The starting design is a nanobody that sits against a response regulator from Candidatus Binatus sp., with its framework lying along a target helix and CDR2 and CDR3 reaching the neighbouring loops.

Target: MAVRVLIADSSGITRDTIRSHLECAGCQVVAETVTVAQTIDLVRTTRPDVVTLDIGLRRAQGVDALSLFRTIRRASPATSIVVIGASQSSDNQRIYRRKGALECIAEPLDSFGLKRMWRRLSDTYPELKRSTEAASERRI

Starting binder: EVQLVESGGGLVQPGRSLTLSCAASGFTISNYALGWYRQAPGKQRELVAAIDNGYTFQADSVKGRFTISRDNAKNSIYLQMNSLRPEDTALYYCAAQRRGQVDRYWGQGTQVTVSS

This is the structural model for those sequences.
């Protein structure tokens, strides 16, 4: 029973980096999206357990960042959202957490941010803890 | 015209080193996420190493052995491959992508063959 993840990011290199970490840990990447419209549509149809959301997607589409976040939650309320690209400011990260984000990771992605994402996923999906403790010790 | 051109591949013995180079033209690499991928016969293309601003990533299979770097003045991307193994045999591609763009720029690839 794999945790189902959708990766929303216009950067293919970033998506591949995230995919590599998630698949090594036993997650199943069920979709990758590069636009706001694509993300909303596929979240609605695939109903993933987790979305990793590059908040920068909204800039190309003229969508307010918090509006995009809320729309995804509305489309699939049971889906956890990991926000990527939040400001380095702890206040901005706190805003997304208060709105219900599972985790916030600043750009650029680094081993610290990925480790935090991993800890939160493991806490949320206990099946990952049994397989991911060995995988986490191999990564970073 | 945008181009990425890889070079530096070849046949090497296990345990030896190679440096791959990727010359970019038609754009300036400084604002791009950069990566090296490889594809072995019958396998999917996989990310080997990436660099984006202050972050570098190395796949587990090459960690400690391969190092990605860039030289903005020469508009070039490098992969230093140390302690090469037969399983590193693959076609190696350089890739570049600017934030907010869907498509990645790809090179044509350079073959690395590790065999005794």
């Amino acid at each position: 029973m794999a945790v189902r993840v959708l990766i929303a990011d216009s950067s293919g290199i970033t998506r591949d980096t995230i995919r590599s970490h998630l698949e090594c840990a036993g997650c199943q990447v069920v979709a990758e999206t590069v636009t706001v419209a694509q993300t909303i549509d596929l979240v609605r149809t695939t109903r993933p357990d987790v979305v990793t959301l590059d908040i920068g997607l909204r800039r190309a589409q003229g969508v307010d960042a918090l509006s995009l976040f809320r729309t995804i939650r509305r489309a699939s309320p049971a889906t956890s959202i990991v926000v990527i690209g939040a400001s380095q400011s702890s206040d901005n990260q706190r805003i997304y957490r208060r709105k219900g984000a599972l985790e916030c990771i600043a750009e650029p992605l680094d081993s610290f941010g990925l480790k935090r994402m991993w800890r939160r996923l493991s806490d949320t999906y206990p099946e990952l803890k049994r397989s991911t403790e060995a995988a986490s010790e191999r990564r970073i | 015209e945008v181009q990425l051109v890889e070079s530096g591949g070849g046949l090497v013995q296990p345990g030896r080193s190679l440096t791959l180079s990727c010359a970019a033209s038609g754009f300036t690499i400084s604002n791009y996420a950069l990566g090296w991928y490889r594809q072995a016969p019958g396998k999917q293309r996989e990310l080997v190493a990436a660099i984006d601003n202050g972050y570098t990533f190395q796949a587990d299979s090459v960690k400690g052995r391969f190092t990605i770097s860039r030289d903005n003045a020469k508009n070039s991307i490098y992969l230093q491959m140390n302690s090469l193994r037969p399983e590193d045999t693959a076609l190696y591609y350089c890739a570049a992508q600017r934030r907010g763009q869907v498509d990645r720029y790809w090179g044509q690839g350079t073959q690395v063959t590790v065999s005794s």

The structures and binding effects described here are computed, not measured. Numbering runs sequentially along each chain and follows no antibody scheme.

The binder's Ala33, Tyr37, Leu47 and Phe57 cover the target helix from Ile13 to His21. Its Gln97 meets the start of that helix, while Asn53, Tyr55 and Arg99 face the target loop from Glu107 to Asp110. Each trial modifies the best design so far, the incumbent.

Trial 1 combines Asp52Tyr and Arg104Tyr. Asp52 grazes the target's Pro108, while Arg104, in CDR3, rests on Gly12 and forms a salt bridge with Asp16, close to the like-charged Arg15. The variant is predicted to be a weaker binder than the incumbent. It cannot be placed reliably on the target, so contacts cannot apportion the loss.

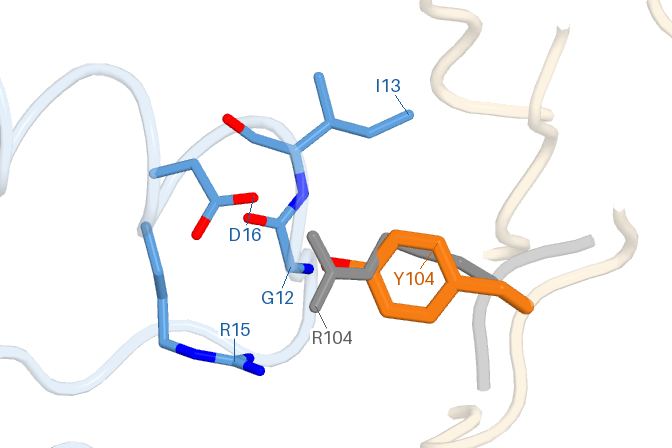
Arg104Tyr beside target Gly12, Arg15 and Asp16, with the old side chain gray, the new one orange and target residues blue. Throughout, dashed lines are the polar contacts of just the one model drawn; some don't hold up in repeat predictions, and the text doesn't count them.

Trial 2 takes Arg104Tyr alone, again replacing the partner of target Asp16. The prediction flags a large affinity loss. No dependable pose emerges, but a neutral ring cannot keep the salt bridge, which probably matters more than any repulsion from Arg15.

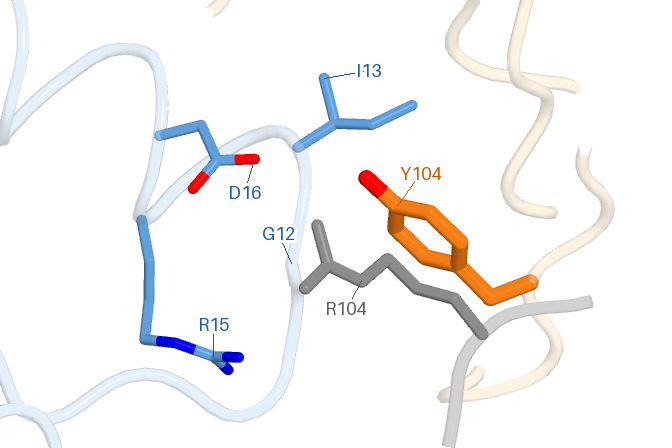
Arg104Tyr with target Gly12, Ile13, Arg15 and Asp16.

Trial 3 pairs Tyr55Asn with Gln97His. Tyr55 lies against target Leu109 and Asp110, and Gln97 hydrogen-bonds to Ser11 and the backbone of Ser10, Gly12 and Ile13. The computed binding outcome, relative to the incumbent, is a loss. The pose is uncertain. Histidine may be unable to reproduce glutamine's hydrogen bonds, though either substitution could be responsible.

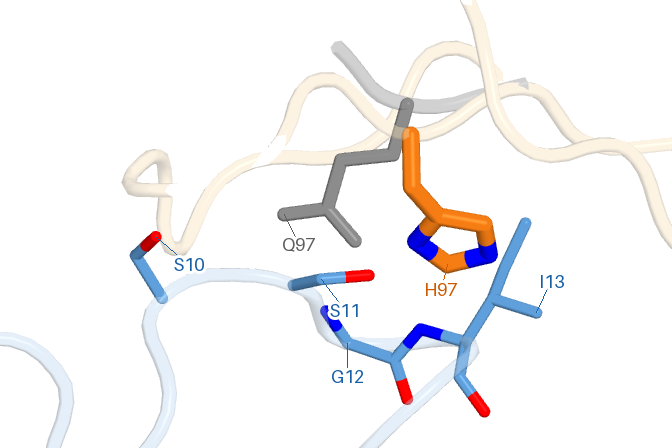
Gln97His, laid onto the earlier design's pose, with target Ser10 through Ile13.

Trial 4 makes Asn53Lys and Gly54Ser in CDR2, where Asn53 touches target Pro108 and Gly54 has no consistent partner. Predicted binding is on par with the incumbent's, and neither substitution is kept. Lys53 still touches Pro108 and Ser54 finds no steady contact, suggesting a tolerant edge of the interface.

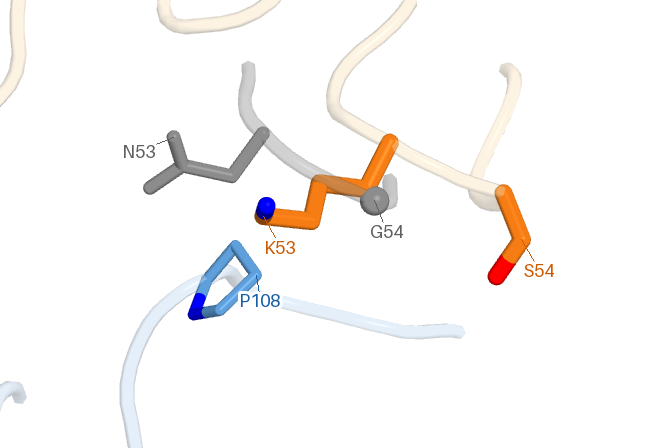
Asn53Lys and Gly54Ser near target Pro108.

Trial 5 introduces Asp52Arg and Arg99Tyr. Asp52 brushes target Pro108, and Arg99 forms a salt bridge with Glu107. This variant is modelled as a weaker binder than the incumbent, with no well-defined placement. Losing the charge pair is a plausible cause, but the effect of Arg52 cannot be separated from it.

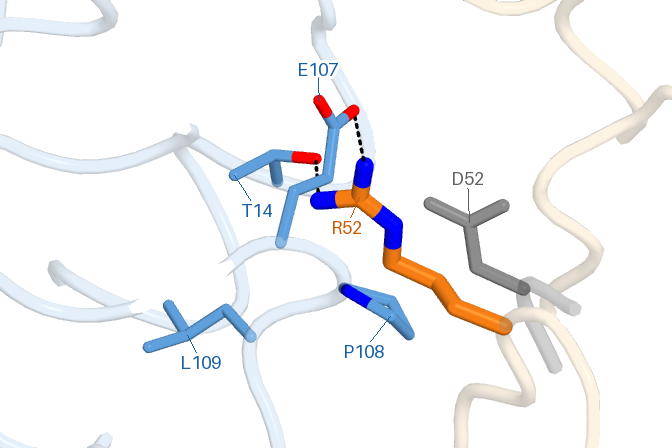
Asp52Arg with target Thr14, Glu107, Pro108 and Leu109.

Trial 6 is Ala33Ile, in CDR1, where the alanine methyl meets target Ile13. The calculation flags an affinity gain, and the variant becomes the incumbent. Ile33 has the same partner, and its larger aliphatic side chain probably covers that hydrophobic surface more fully. Elsewhere, the binder's Asp52 settles against Pro108, while Phe57 loses contact with His21 and Gln97 loses its hydrogen bond to Ser11.

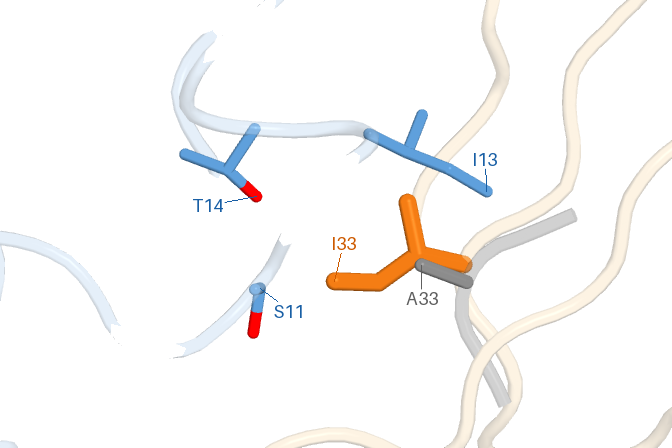
Ala33Ile with target Ser11, Ile13 and Thr14.

Trial 7 is Gln97Asp. The glutamine now rests against target Ser11 and Ile13 and hydrogen-bonds to the backbone of Gly12 and Ile13. Against the incumbent, the predicted outcome is a gain, so Asp97 is carried forward with Ile33. Aspartate keeps those contacts and restores the hydrogen bond to Ser11. A helix's amino terminus presents free backbone NH groups and a partial positive charge, so the carboxylate probably serves as a cap.

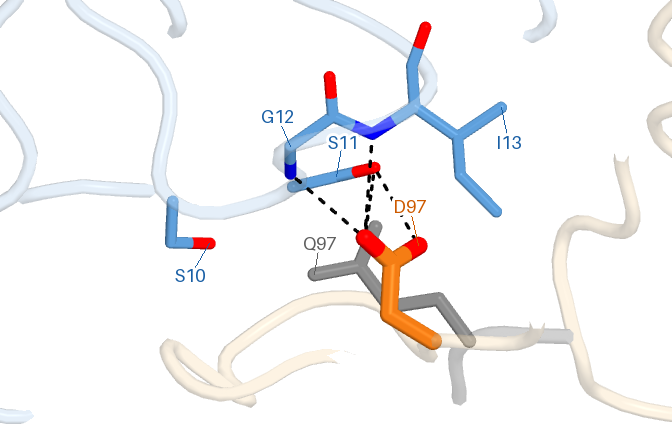
Gln97Asp with target Ser10, Ser11, Gly12 and Ile13.

Trial 8, Asn53Gly, removes a side chain that by now only skims target Pro108. Modelled binding is about level with that of the incumbent, which stays. Gly53 makes no lasting contact, and the binder's Phe57 regains His21. As with lysine, the side chain at 53 seems to matter little.

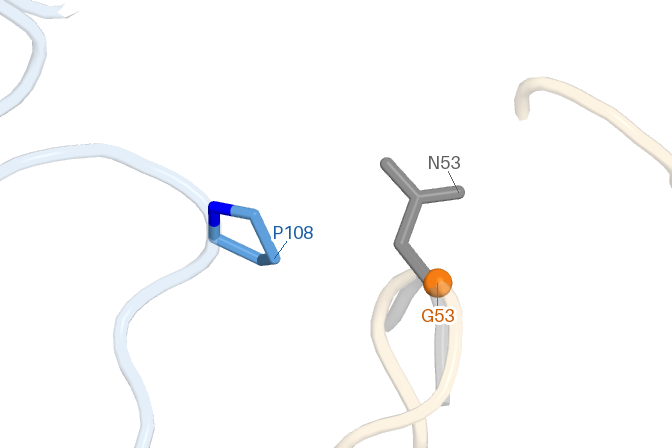
Asn53Gly near target Pro108.

Trial 9 combines Asp97Leu and Arg99Val, replacing the binder's partners for the start of the target helix and for Glu107. The variant is predicted to be a far weaker binder than the incumbent, and its pose is unresolved. These hydrocarbon side chains can supply neither hydrogen bonds nor a salt bridge, which likely explains the loss, though their shares are unknown.

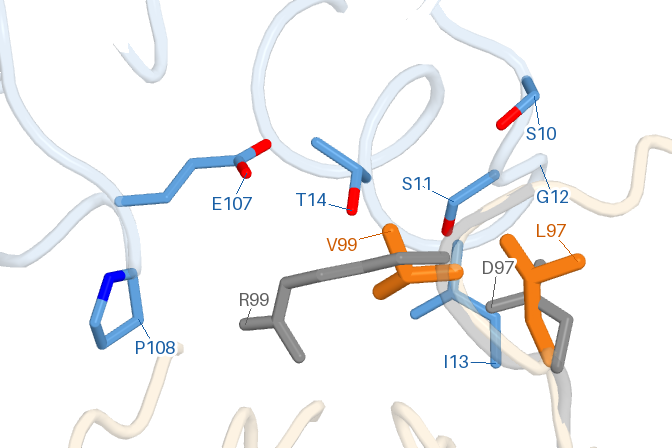
Asp97Leu and Arg99Val, laid onto the earlier design's pose, with target Ser10 through Thr14, Glu107 and Pro108.

Trial 10, Tyr55Phe, takes the hydroxyl off a ring that leans on target Asp110. The prediction points to little change in affinity, and the incumbent stands. Phe55 touches Pro108 as well as Asp110, and the hydroxyl appears dispensable.

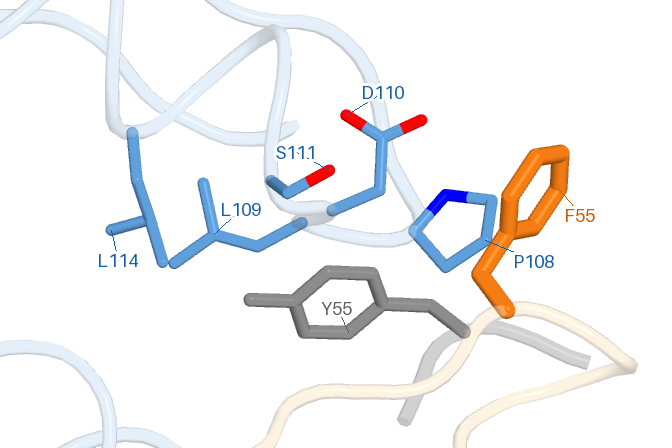
Tyr55Phe with target Pro108 through Ser111 and Leu114.

Trial 11 makes Asp97Ser and Gln101Asn. Asp97 bonds to target Ser11 and the helix backbone, while Gln101 lightly touches Ser10 and Ser11. The computed outcome against the incumbent is a large loss. Ser97 retains only the Ser11 hydrogen bond, Asn101 stays marginal, and the binder's Val102 picks up Ser10. The missing backbone bonds are the likelier cause, although this pair does not isolate them.

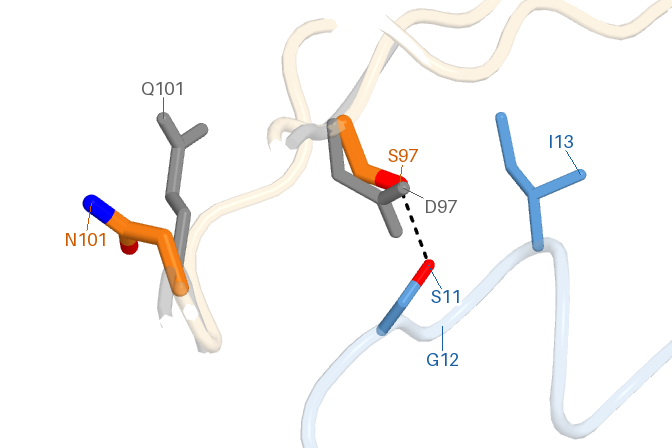
Asp97Ser and Gln101Asn with target Ser11, Gly12 and Ile13.

Trial 12 is Ile33Tyr, at the contact with target Ile13. Binding is expected to be far worse than the incumbent's. Yet Tyr33 keeps Ile13, reaches Ser11 and hydrogen-bonds to Glu107. CDR3 contacts also shift: the backbone bond to target Ser10 passes from Gly100 to Gln101, and Arg104 leaves Ile13 and Arg15 and bonds to the Gly12 backbone. These contacts do not explain so large a loss, though the ring may be too bulky for the site.

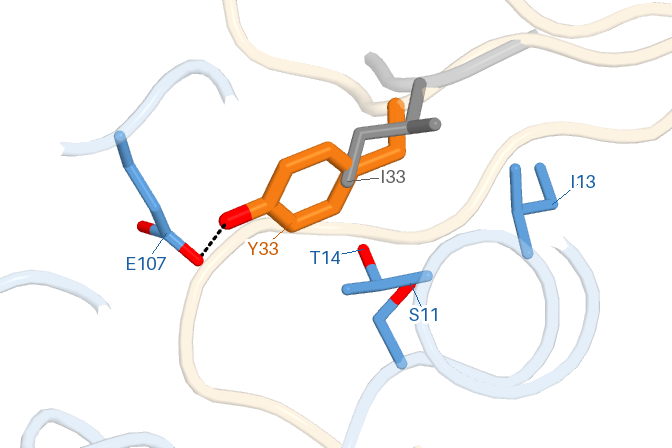
Ile33Tyr with target Ser11, Ile13, Thr14 and Glu107.

Trial 13 pairs Tyr55Gly with Arg99Lys, changing the ring against target Asp110 and the partner of Glu107. The variant is predicted to be a stronger binder than the incumbent and replaces it, carrying both substitutions forward. Gly55 only grazes the loop, whereas Lys99 lies against Asp9 and Ser11 and forms salt bridges with the target's Asp9, Asp54 and Glu107. The compact ammonium group may fit this acidic cluster better than a broad guanidinium, but a contribution from glycine cannot be excluded.

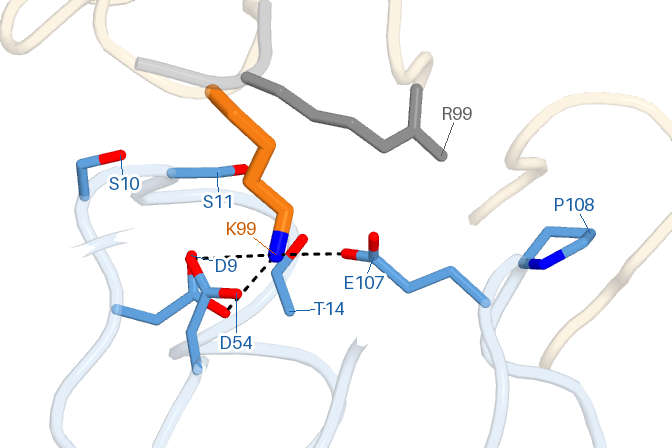
Arg99Lys with target Asp9, Ser11, Asp54 and Glu107.

Trial 14, Asp97Arg, reverses the charge that faces target Ser11, Gly12 and Ile13. The calculation flags a large affinity loss relative to the incumbent and yields no trustworthy pose. A long, positive side chain is presumably a poor match for backbone NH groups that need an acceptor.

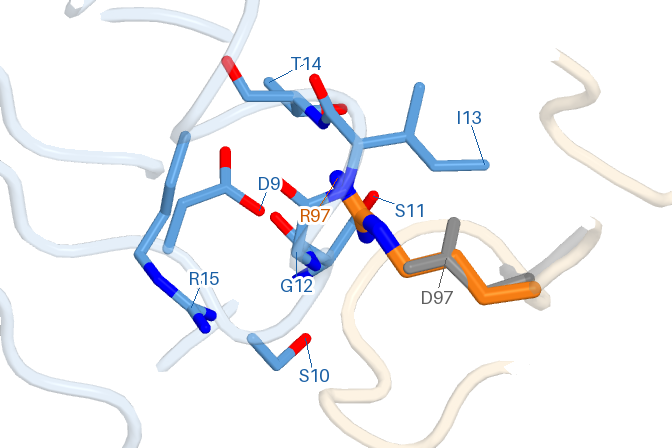
Asp97Arg, laid onto the earlier design's pose, with target Asp9 through Arg15.

Trial 15 makes Asp97Ser alone, replacing the same carboxylate at the start of the target helix. Compared with the incumbent, the predicted outcome is a large loss. Ser97 still bonds to Ser11 and touches Ile13, but the backbone hydrogen bonds disappear. The binder's Tyr37 gains contact with Ile13, and Lys99 packs less closely with Asp9. Short and neutral, serine seems unable to cap the helix, which could also account for trial 11.

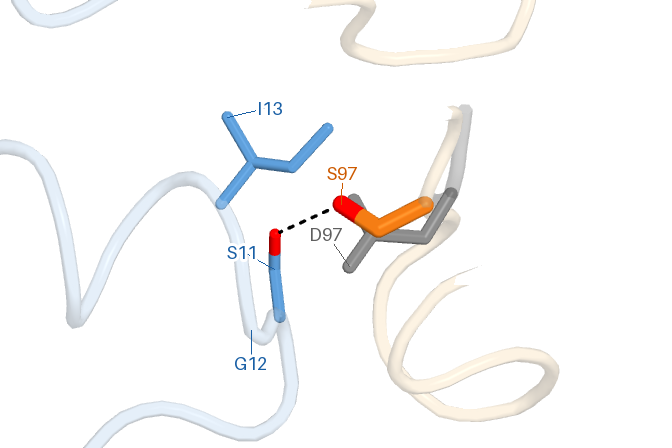
Asp97Ser with target Ser11, Gly12 and Ile13.

The best design overall comes from trial 13. It carries Ala33Ile, Tyr55Gly, Gln97Asp and Arg99Lys, has a confidently modelled interface, and is predicted to bind far better than the start.

Final binder: EVQLVESGGGLVQPGRSLTLSCAASGFTISNYILGWYRQAPGKQRELVAAIDNGGTFQADSVKGRFTISRDNAKNSIYLQMNSLRPEDTALYYCAADRKGQVDRYWGQGTQVTVSS

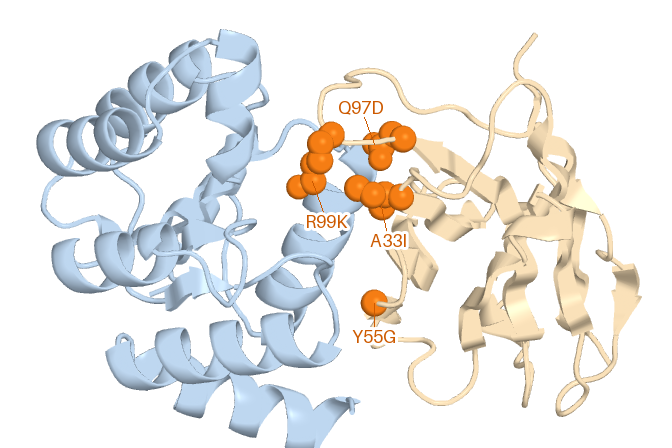
The final complex, with the target pale blue, the binder pale orange and side chains that differ from the start as orange spheres.

For this target, the predictions favor a binder that grips the start of the helix and complements the acidic residues nearby. That means aspartate at 97 for target Ser11 and the Gly12 and Ile13 backbone, a medium aliphatic side chain at 33 against Ile13, and arginine at 104 opposite Asp16. Position 99 appears to want a positive charge, with lysine, tested only alongside Gly55, reaching the target's Asp9, Asp54 and Glu107. The binder's Tyr37, Leu47 and Phe57 cover the helix face, though no trial varies them, while positions 53 to 55 look comparatively permissive. The predictions disfavor serine or arginine at 97 and tyrosine at 33 or 104. On the weaker evidence of paired substitutions, they also argue against histidine or leucine at 97 and an uncharged residue at 99.